Designing a minibinder against an actinomycete 4'-phosphopantetheinyl transferase

The target was 4'-phosphopantetheinyl transferase from Actinomycetes, modelled with this sequence: MIGRIVPDGIAAAELFEDPPGLRPHPQEEPLVARAVEKRRREFAGARHCARQAMRTLGVDPAPVLRGEMGDPVWPRGVVGSLTHCDGYRGAVLGYSLQIRSLGIDAEPHDVLPDGVLPAVSLEPEREWLASAGDDLHWDRLLFCAKEATYKAWFPLTKRWLGFEDAHITFERDTTSDVVTGTFHSRLLVPGDTLDGQPLTGFDGRWLIADGLVLTAITVR

The starting binder had this sequence: MSEELKKIIKKFQEKSSIDLETPEEIEEFLKKRGIDLEKVYEFLGGKPEEFKEFLKDFVSKFDKF

This is the structural model for those sequences.
Amino acid sequence: MIGRIVPDGIAAAELFEDPPGLRPHPQEEPLVARAVEKRRREFAGARHCARQAMRTLGVDPAPVLRGEMGDPVWPRGVVGSLTHCDGYRGAVLGYSLQIRSLGIDAEPHDVLPDGVLPAVSLEPEREWLASAGDDLHWDRLLFCAKEATYKAWFPLTKRWLGFEDAHITFERDTTSDVVTGTFHSRLLVPGDTLDGQPLTGFDGRWLIADGLVLTAITVR
Amino acid sequence: MSEELKKIIKKFQEKSSIDLETPEEIEEFLKKRGIDLEKVYEFLGGKPEEFKEFLKDFVSKFDKF
Repeated sequence: MIGRIVPDGIAAAELFEDPPGLRPHPQEEPLVARAVEKRRREFAGARHCARQAMRTLGVDPAPVLRGEMGDPVWPRGVVGSLTHCDGYRGAVLGYSLQIRSLGIDAEPHDVLPDGVLPAVSLEPEREWLASAGDDLHWDRLLFCAKEATYKAWFPLTKRWLGFEDAHITFERDTTSDVVTGTFHSRLLVPGDTLDGQPLTGFDGRWLIADGLVLTAITVR
Repeated sequence: MSEELKKIIKKFQEKSSIDLETPEEIEEFLKKRGIDLEKVYEFLGGKPEEFKEFLKDFVSKFDKF
């Protein structure tokens, strides 16, 4: 699924169920030592996908630890993003010489709980959603795109990004035999980066299939 | 954050797969993402079960980017 919405040269791996006996890497264990079993499986599954993607890139599989802000720590020369939800684990990785950042998110294709949409959306976004029809859970897709935006933003800036700090616009690919399209994240705050190439927005893709919503941003 | 809201968050953590964060850590994370938990709780009419449903969508994101 995720491989359909990332460009060539990005290694992707995903799971729709956890293999038997899947466990965290020994060096990852302290990160989830106190977590309940469901949390341990989610953590292990996403990082199993990350190590599979490392193999595809020709990078020695390594533990994926956490930085001080909870961000995943990648091997030298690698950028990536992780996600999980019920029924899904995923990872995408690329070479840092070719790819500035990656952001992915996976969500159930279902309506947001009350209160979530007003917390994560701008008025123009809500106006667009009201006009978009009821054939898709566009509210969930908006949330999914906001999370992909943050995940692409953070490695380049090391700054927080509020849900109100990006304006998402969607387009549907009506020529495709699958439910897919594009989105644009317009940044409403200064986009100065650690690498000296300022951000003004991101271009992403989305896919809805098998009860899942996927979003992906690749920053070149 | 109010003591009432802290208690709701704590009971949510005890019944969920999320057990690594304090109510204060959850509030600070969401505040930095532009979410005021007191305003959300008020918007939901001060209804604990609706607020717990709200939290489910953010909890899995707390440790992942």

All structures and binding effects here came from computation rather than experiment.

Design 1 put R33I, E53I and F54I into the starting binder and scored far below it. Binder R33 had formed a salt bridge with target E147, packed against Y150, W160 and F163, and hydrogen bonded to the L161 backbone. Binder F54 had covered target G115, V116 and A119, while E53 only grazed the target. The mutant could not be placed reliably, so its contacts were unknown. The starting binder remained the running best.

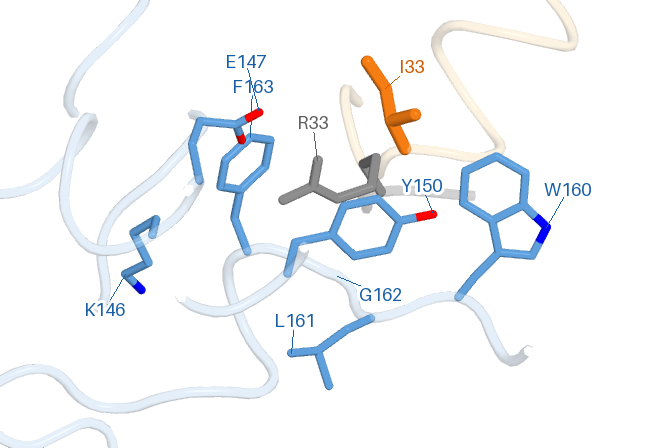
R33I laid onto the earlier pose, with the old side chain gray, the new one orange, and target residues including E147, W160 and F163 blue. Only one of the repeated predictions is pictured each time, with dashes for its possible hydrogen bonds; only those that persist from model to model count as bonds in the text.

Design 2 introduced S17K and D57F and was predicted to improve binding greatly. Binder D57, in helix 4, had paired with target R140 but also sat near the negative E107. The phenylalanine lay against target L112, P113, V116 and F143, a nonpolar patch that probably suited a ring better than a carboxylate. Binder position 17 traded contact with target K38 for a light touch on V36. Neither mutation was tested alone, and both entered the running best.

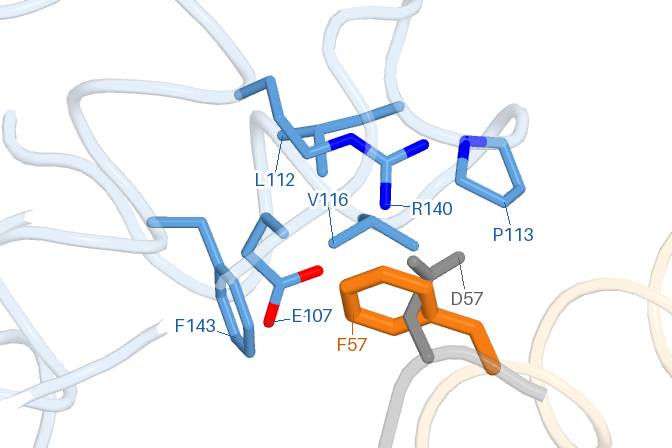
D57F among target E107, L112, P113, V116, R140 and F143.

Design 3, with K32N and R33K, scored below the running best and was dropped. Binder position 32 rested on target W160 either way. Binder K33 kept its contacts with target W160 and F163 but lost those with E147, Y150 and L161. A positive charge was apparently insufficient without arginine's longer reach and branched hydrogen bond donors.

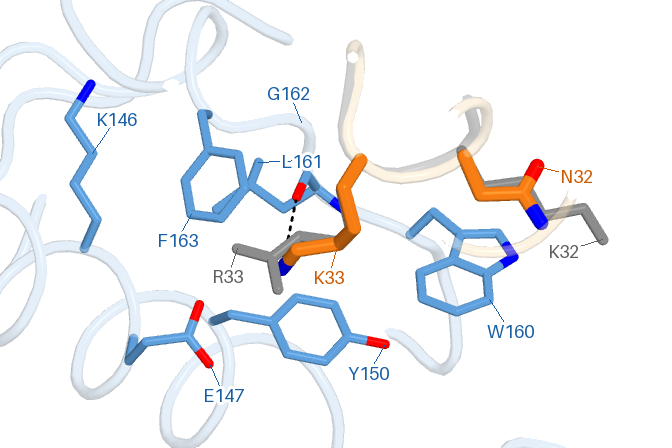
R33K and K32N near target E147, Y150, W160 and F163.

Design 4 combined E14K, L20D and K32N and was predicted to stabilize the complex. Binder position 14 had no lasting contact before or after, position 20 gave up packing on target R39 and merely brushed R34, and binder N32 stayed on target W160. These contacts did not explain the gain, although an acid near those arginines may have helped. This became the running best.

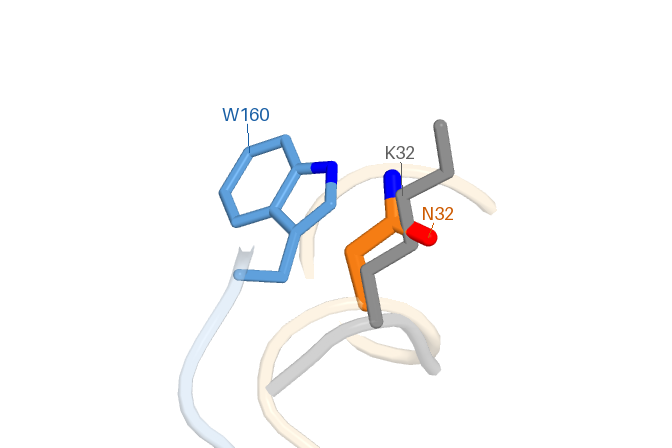
K32N beside target W160.

Design 5 carried I35M, F58I and D63L and was predicted to impair binding. Binder M35 touched target A119 and F163, as isoleucine had. Binder F58 had nestled among target V116, V120, F143 and F163, whereas I58 made no persistent contact. Binder L63 still lay on target R39 but lacked the aspartate's salt bridge to it and hydrogen bond to H84. The cost could not be assigned to one mutation, and none was kept.

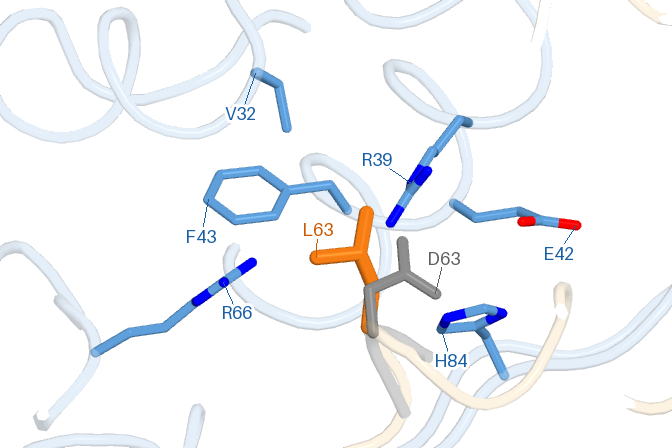
D63L near target R39, E42, R66 and H84.

Design 6, with R33V and L44Y, scored far below the running best. Binder V33 still touched target W160 and F163 but no longer engaged E147, Y150 or L161. Binder Y44 hydrogen bonded to the backbone of target D114, the residue leucine had leaned on, and packed against G115. The short, nonpolar valine seemed the likelier liability, and the pair was discarded.

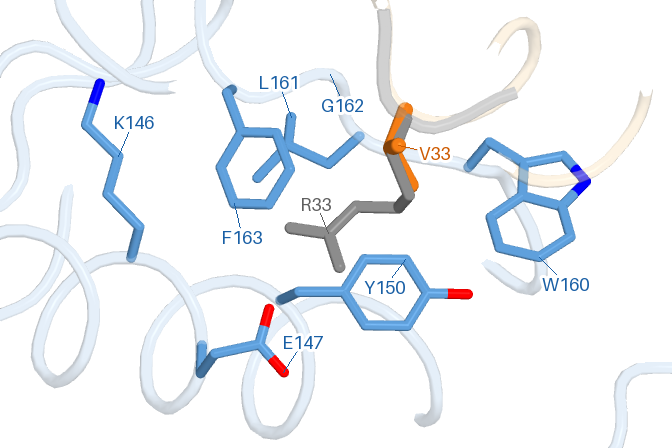
R33V with target E147, Y150, W160 and F163.

Design 7 paired R33Y with F54T and was predicted to destabilize the complex severely. Binder Y33 preserved the packing on target Y150, W160 and F163 but lacked the links to E147 and L161, suggesting that packing alone was inadequate. The smaller binder T54 reached only target G115, and nearby binder F58 slipped off target F143 and F163. The running best stood.

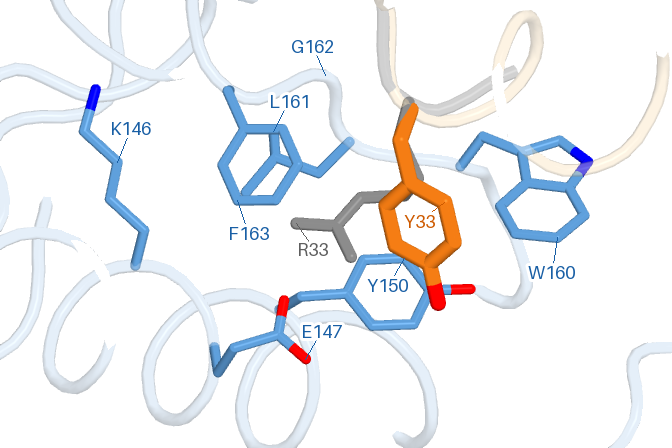
R33Y with target E147, Y150, W160 and F163.

Design 8 made N32K, F57D and D63N and scored below the running best. Binder D57 regained its salt bridge with target R140, but left L112, V116 and F143 and again faced E107. Binder N63 lost its hold on target R39 and H84, while binder K32 stayed on target W160. The result fitted a preference for nonpolar packing at position 57 without isolating it, and nothing was carried forward.

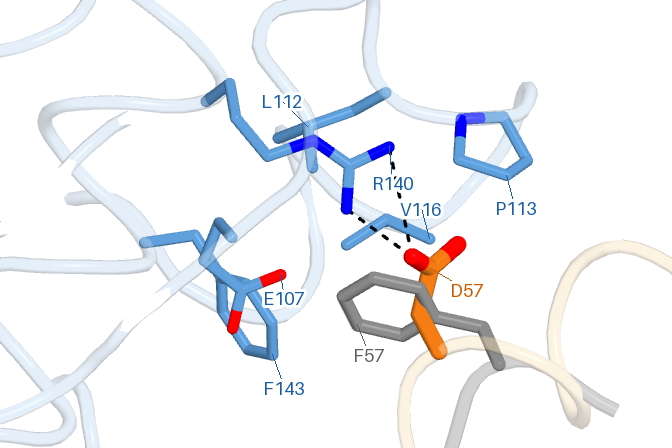
F57D among target E107, L112, V116, R140 and F143.

Design 9, with D20Q and F58V, scored about level with the running best, which was retained. Binder Q20 reached target A35 and R39, while binder V58 lost the phenylalanine's hydrophobic contacts. Either a gain offset a loss, or F58 mattered less than its contacts suggested.

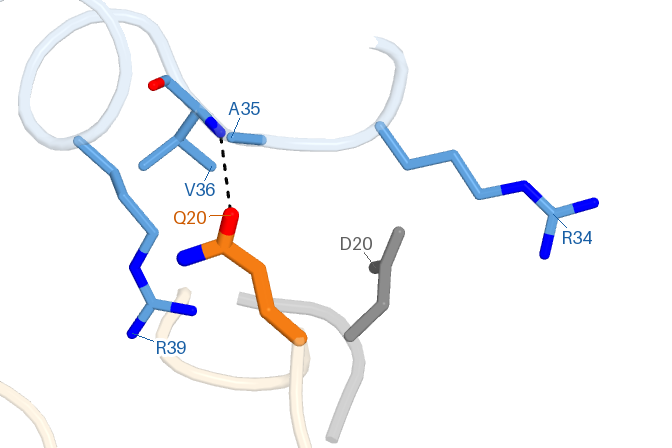
D20Q near target R34, A35, V36 and R39.

Design 10 introduced D20E and E50K and was predicted to improve binding. One methylene longer than aspartate, binder E20 stretched from its loop to pack against target R34, A35 and R39 and form a salt bridge with R39. In binder helix 4, K50 paired with target D114, which the like-charged glutamate had only skimmed. Better charge matching at either site could have explained the gain, and this became the running best.

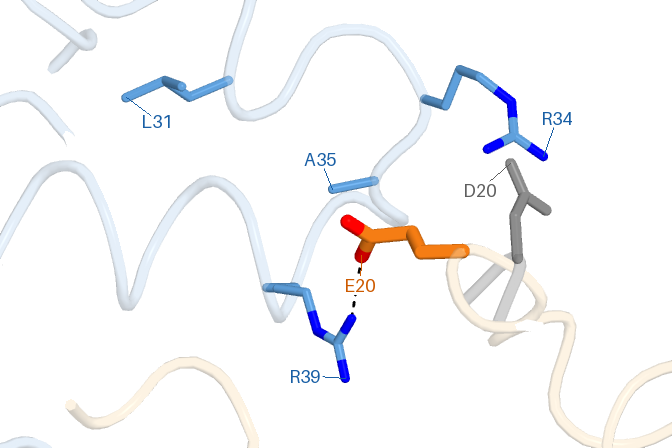
D20E near target L31, R34, A35 and R39.

Design 11, carrying R33W and K64Y, was predicted to impair binding sharply. Binder W33 lay on target W160 and F163 without engaging E147, Y150 or L161. In the binder's tail, K64 had formed salt bridges with target D105 and E107, whereas the tyrosine settled along target L82, T83 and H84. Aromatic contacts apparently could not repay the lost charge pairs, and both mutations were dropped.

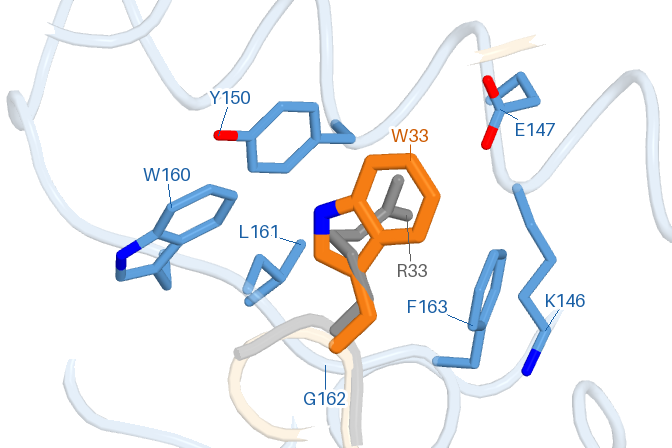
R33W with target E147, Y150, W160 and F163.

Design 12 made S16E and G46K and left predicted binding essentially unchanged. Neither binder position, in helix 1 and a loop respectively, held a lasting target contact before or after, which probably explained the indifference. Neither mutation was adopted.

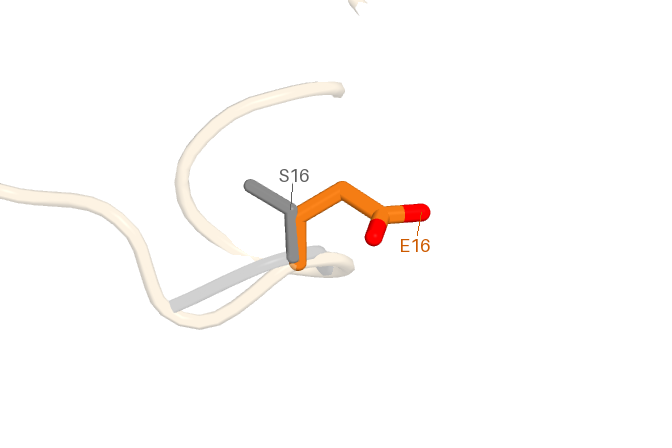
S16E, with no target residue close enough to be drawn.

Design 13, with K17R and E21K, scored below the running best and was set aside. Binder position 17 only grazed target V36 with either side chain. Binder E21 had formed a salt bridge with target R39, whereas the lysine made no lasting contact, and neighboring binder E20 stopped packing on that arginine. Reversing the charge beside R39 was the more plausible cause.

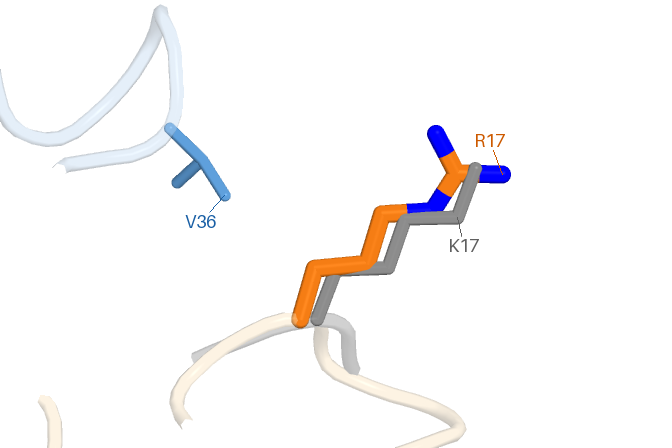
K17R beside target V36.

Design 14 combined F54Y and K61M and was predicted to destabilize the complex greatly. Binder Y54 kept the contacts with target G115, V116 and A119 but brought a hydroxyl to that nonpolar surface. Binder M61 packed on target F143 and F163 but gave up lysine's salt bridge with E107. Either change might have been costly, and neither was kept.

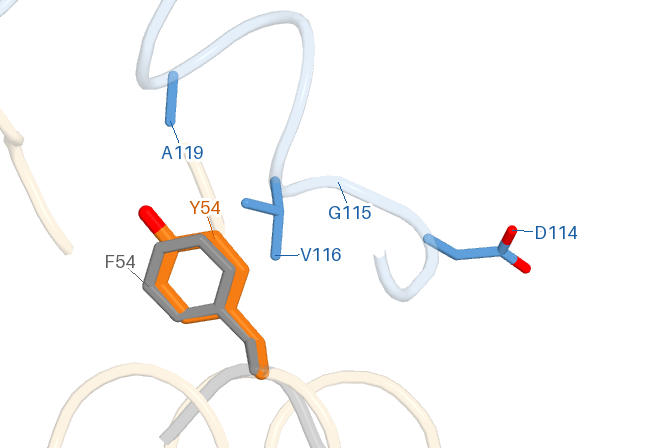
F54Y with target D114, G115, V116 and A119.

Design 15, with G46K and D63I, scored on a par with the running best and did not replace it. Binder K46 again made no lasting contact. Binder I63 lost the aspartate's salt bridge with target R66 and only brushed R39, so those contacts appeared dispensable.

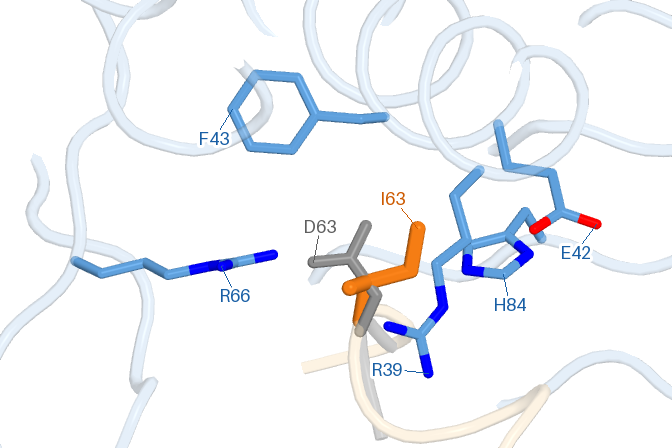
D63I near target R39, E42, R66 and H84.

Design 16 carried I18D and R33K and scored far below the running best. Binder position 18 remained at the fringe of the interface, while binder K33 again lost target E147, Y150 and L161. The drop was steeper than in design 3, so I18D or the changed background may have contributed. Both mutations were rejected.

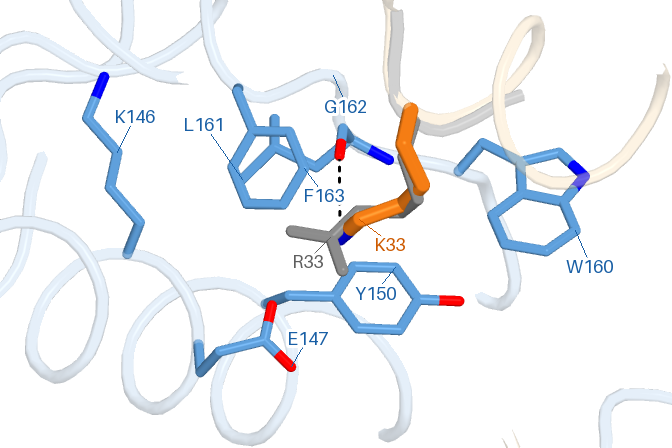
R33K with target E147, Y150, W160 and F163.

Design 17 introduced F57M and F65E and was predicted to impair binding. Binder M57 covered the same nonpolar patch and also touched target R140, though a flexible chain may have fitted less snugly than a ring. Binder position 65 exchanged packing on target Y150 for salt bridges with R47 and R66. The contacts did not clearly explain the decline, and the running best stood.

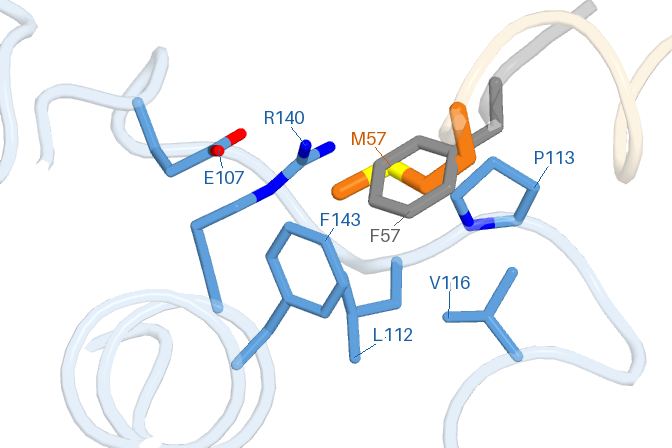
F57M among target L112, P113, V116, R140 and F143.

The overall best was design 10, which scored far above the start and had a confidently predicted interface. It differed from the start by E14K, S17K, L20E, K32N, E50K and D57F: MSEELKKIIKKFQKKSKIDEETPEEIEEFLKNRGIDLEKVYEFLGGKPEKFKEFLKFFVSKFDKF

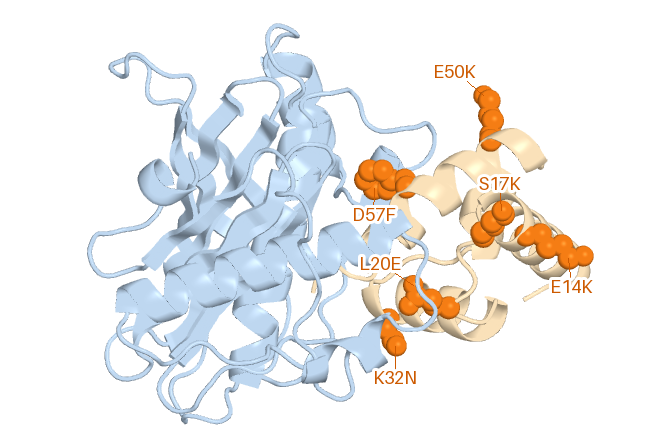
The final complex, with the target pale blue, the binder pale orange, and side chains that differ from the start as orange spheres.

The predictions most consistently favored arginine at binder position 33, where it joined packing on target Y150, W160 and F163 to polar links with E147 and the L161 backbone. Every design replacing it scored lower, even with lysine, although each carried other mutations too. They also favored phenylalanine at binder positions 54 and 57, over the nonpolar surface around target V116, with weaker evidence for binder F58.

Around that core, the predictions favored complementary charges: glutamate at binder positions 20 and 21 for target R39, lysine at 50 for target D114, and lysines at 61 and 64 for the acidic patch of target D105 and E107. Binder positions 16, 46 and 63 appeared tolerant. The changes to avoid, as modelled, were replacing R33, placing polar or charged groups at 54 or 57, and giving up the charges at 21, 61 or 64.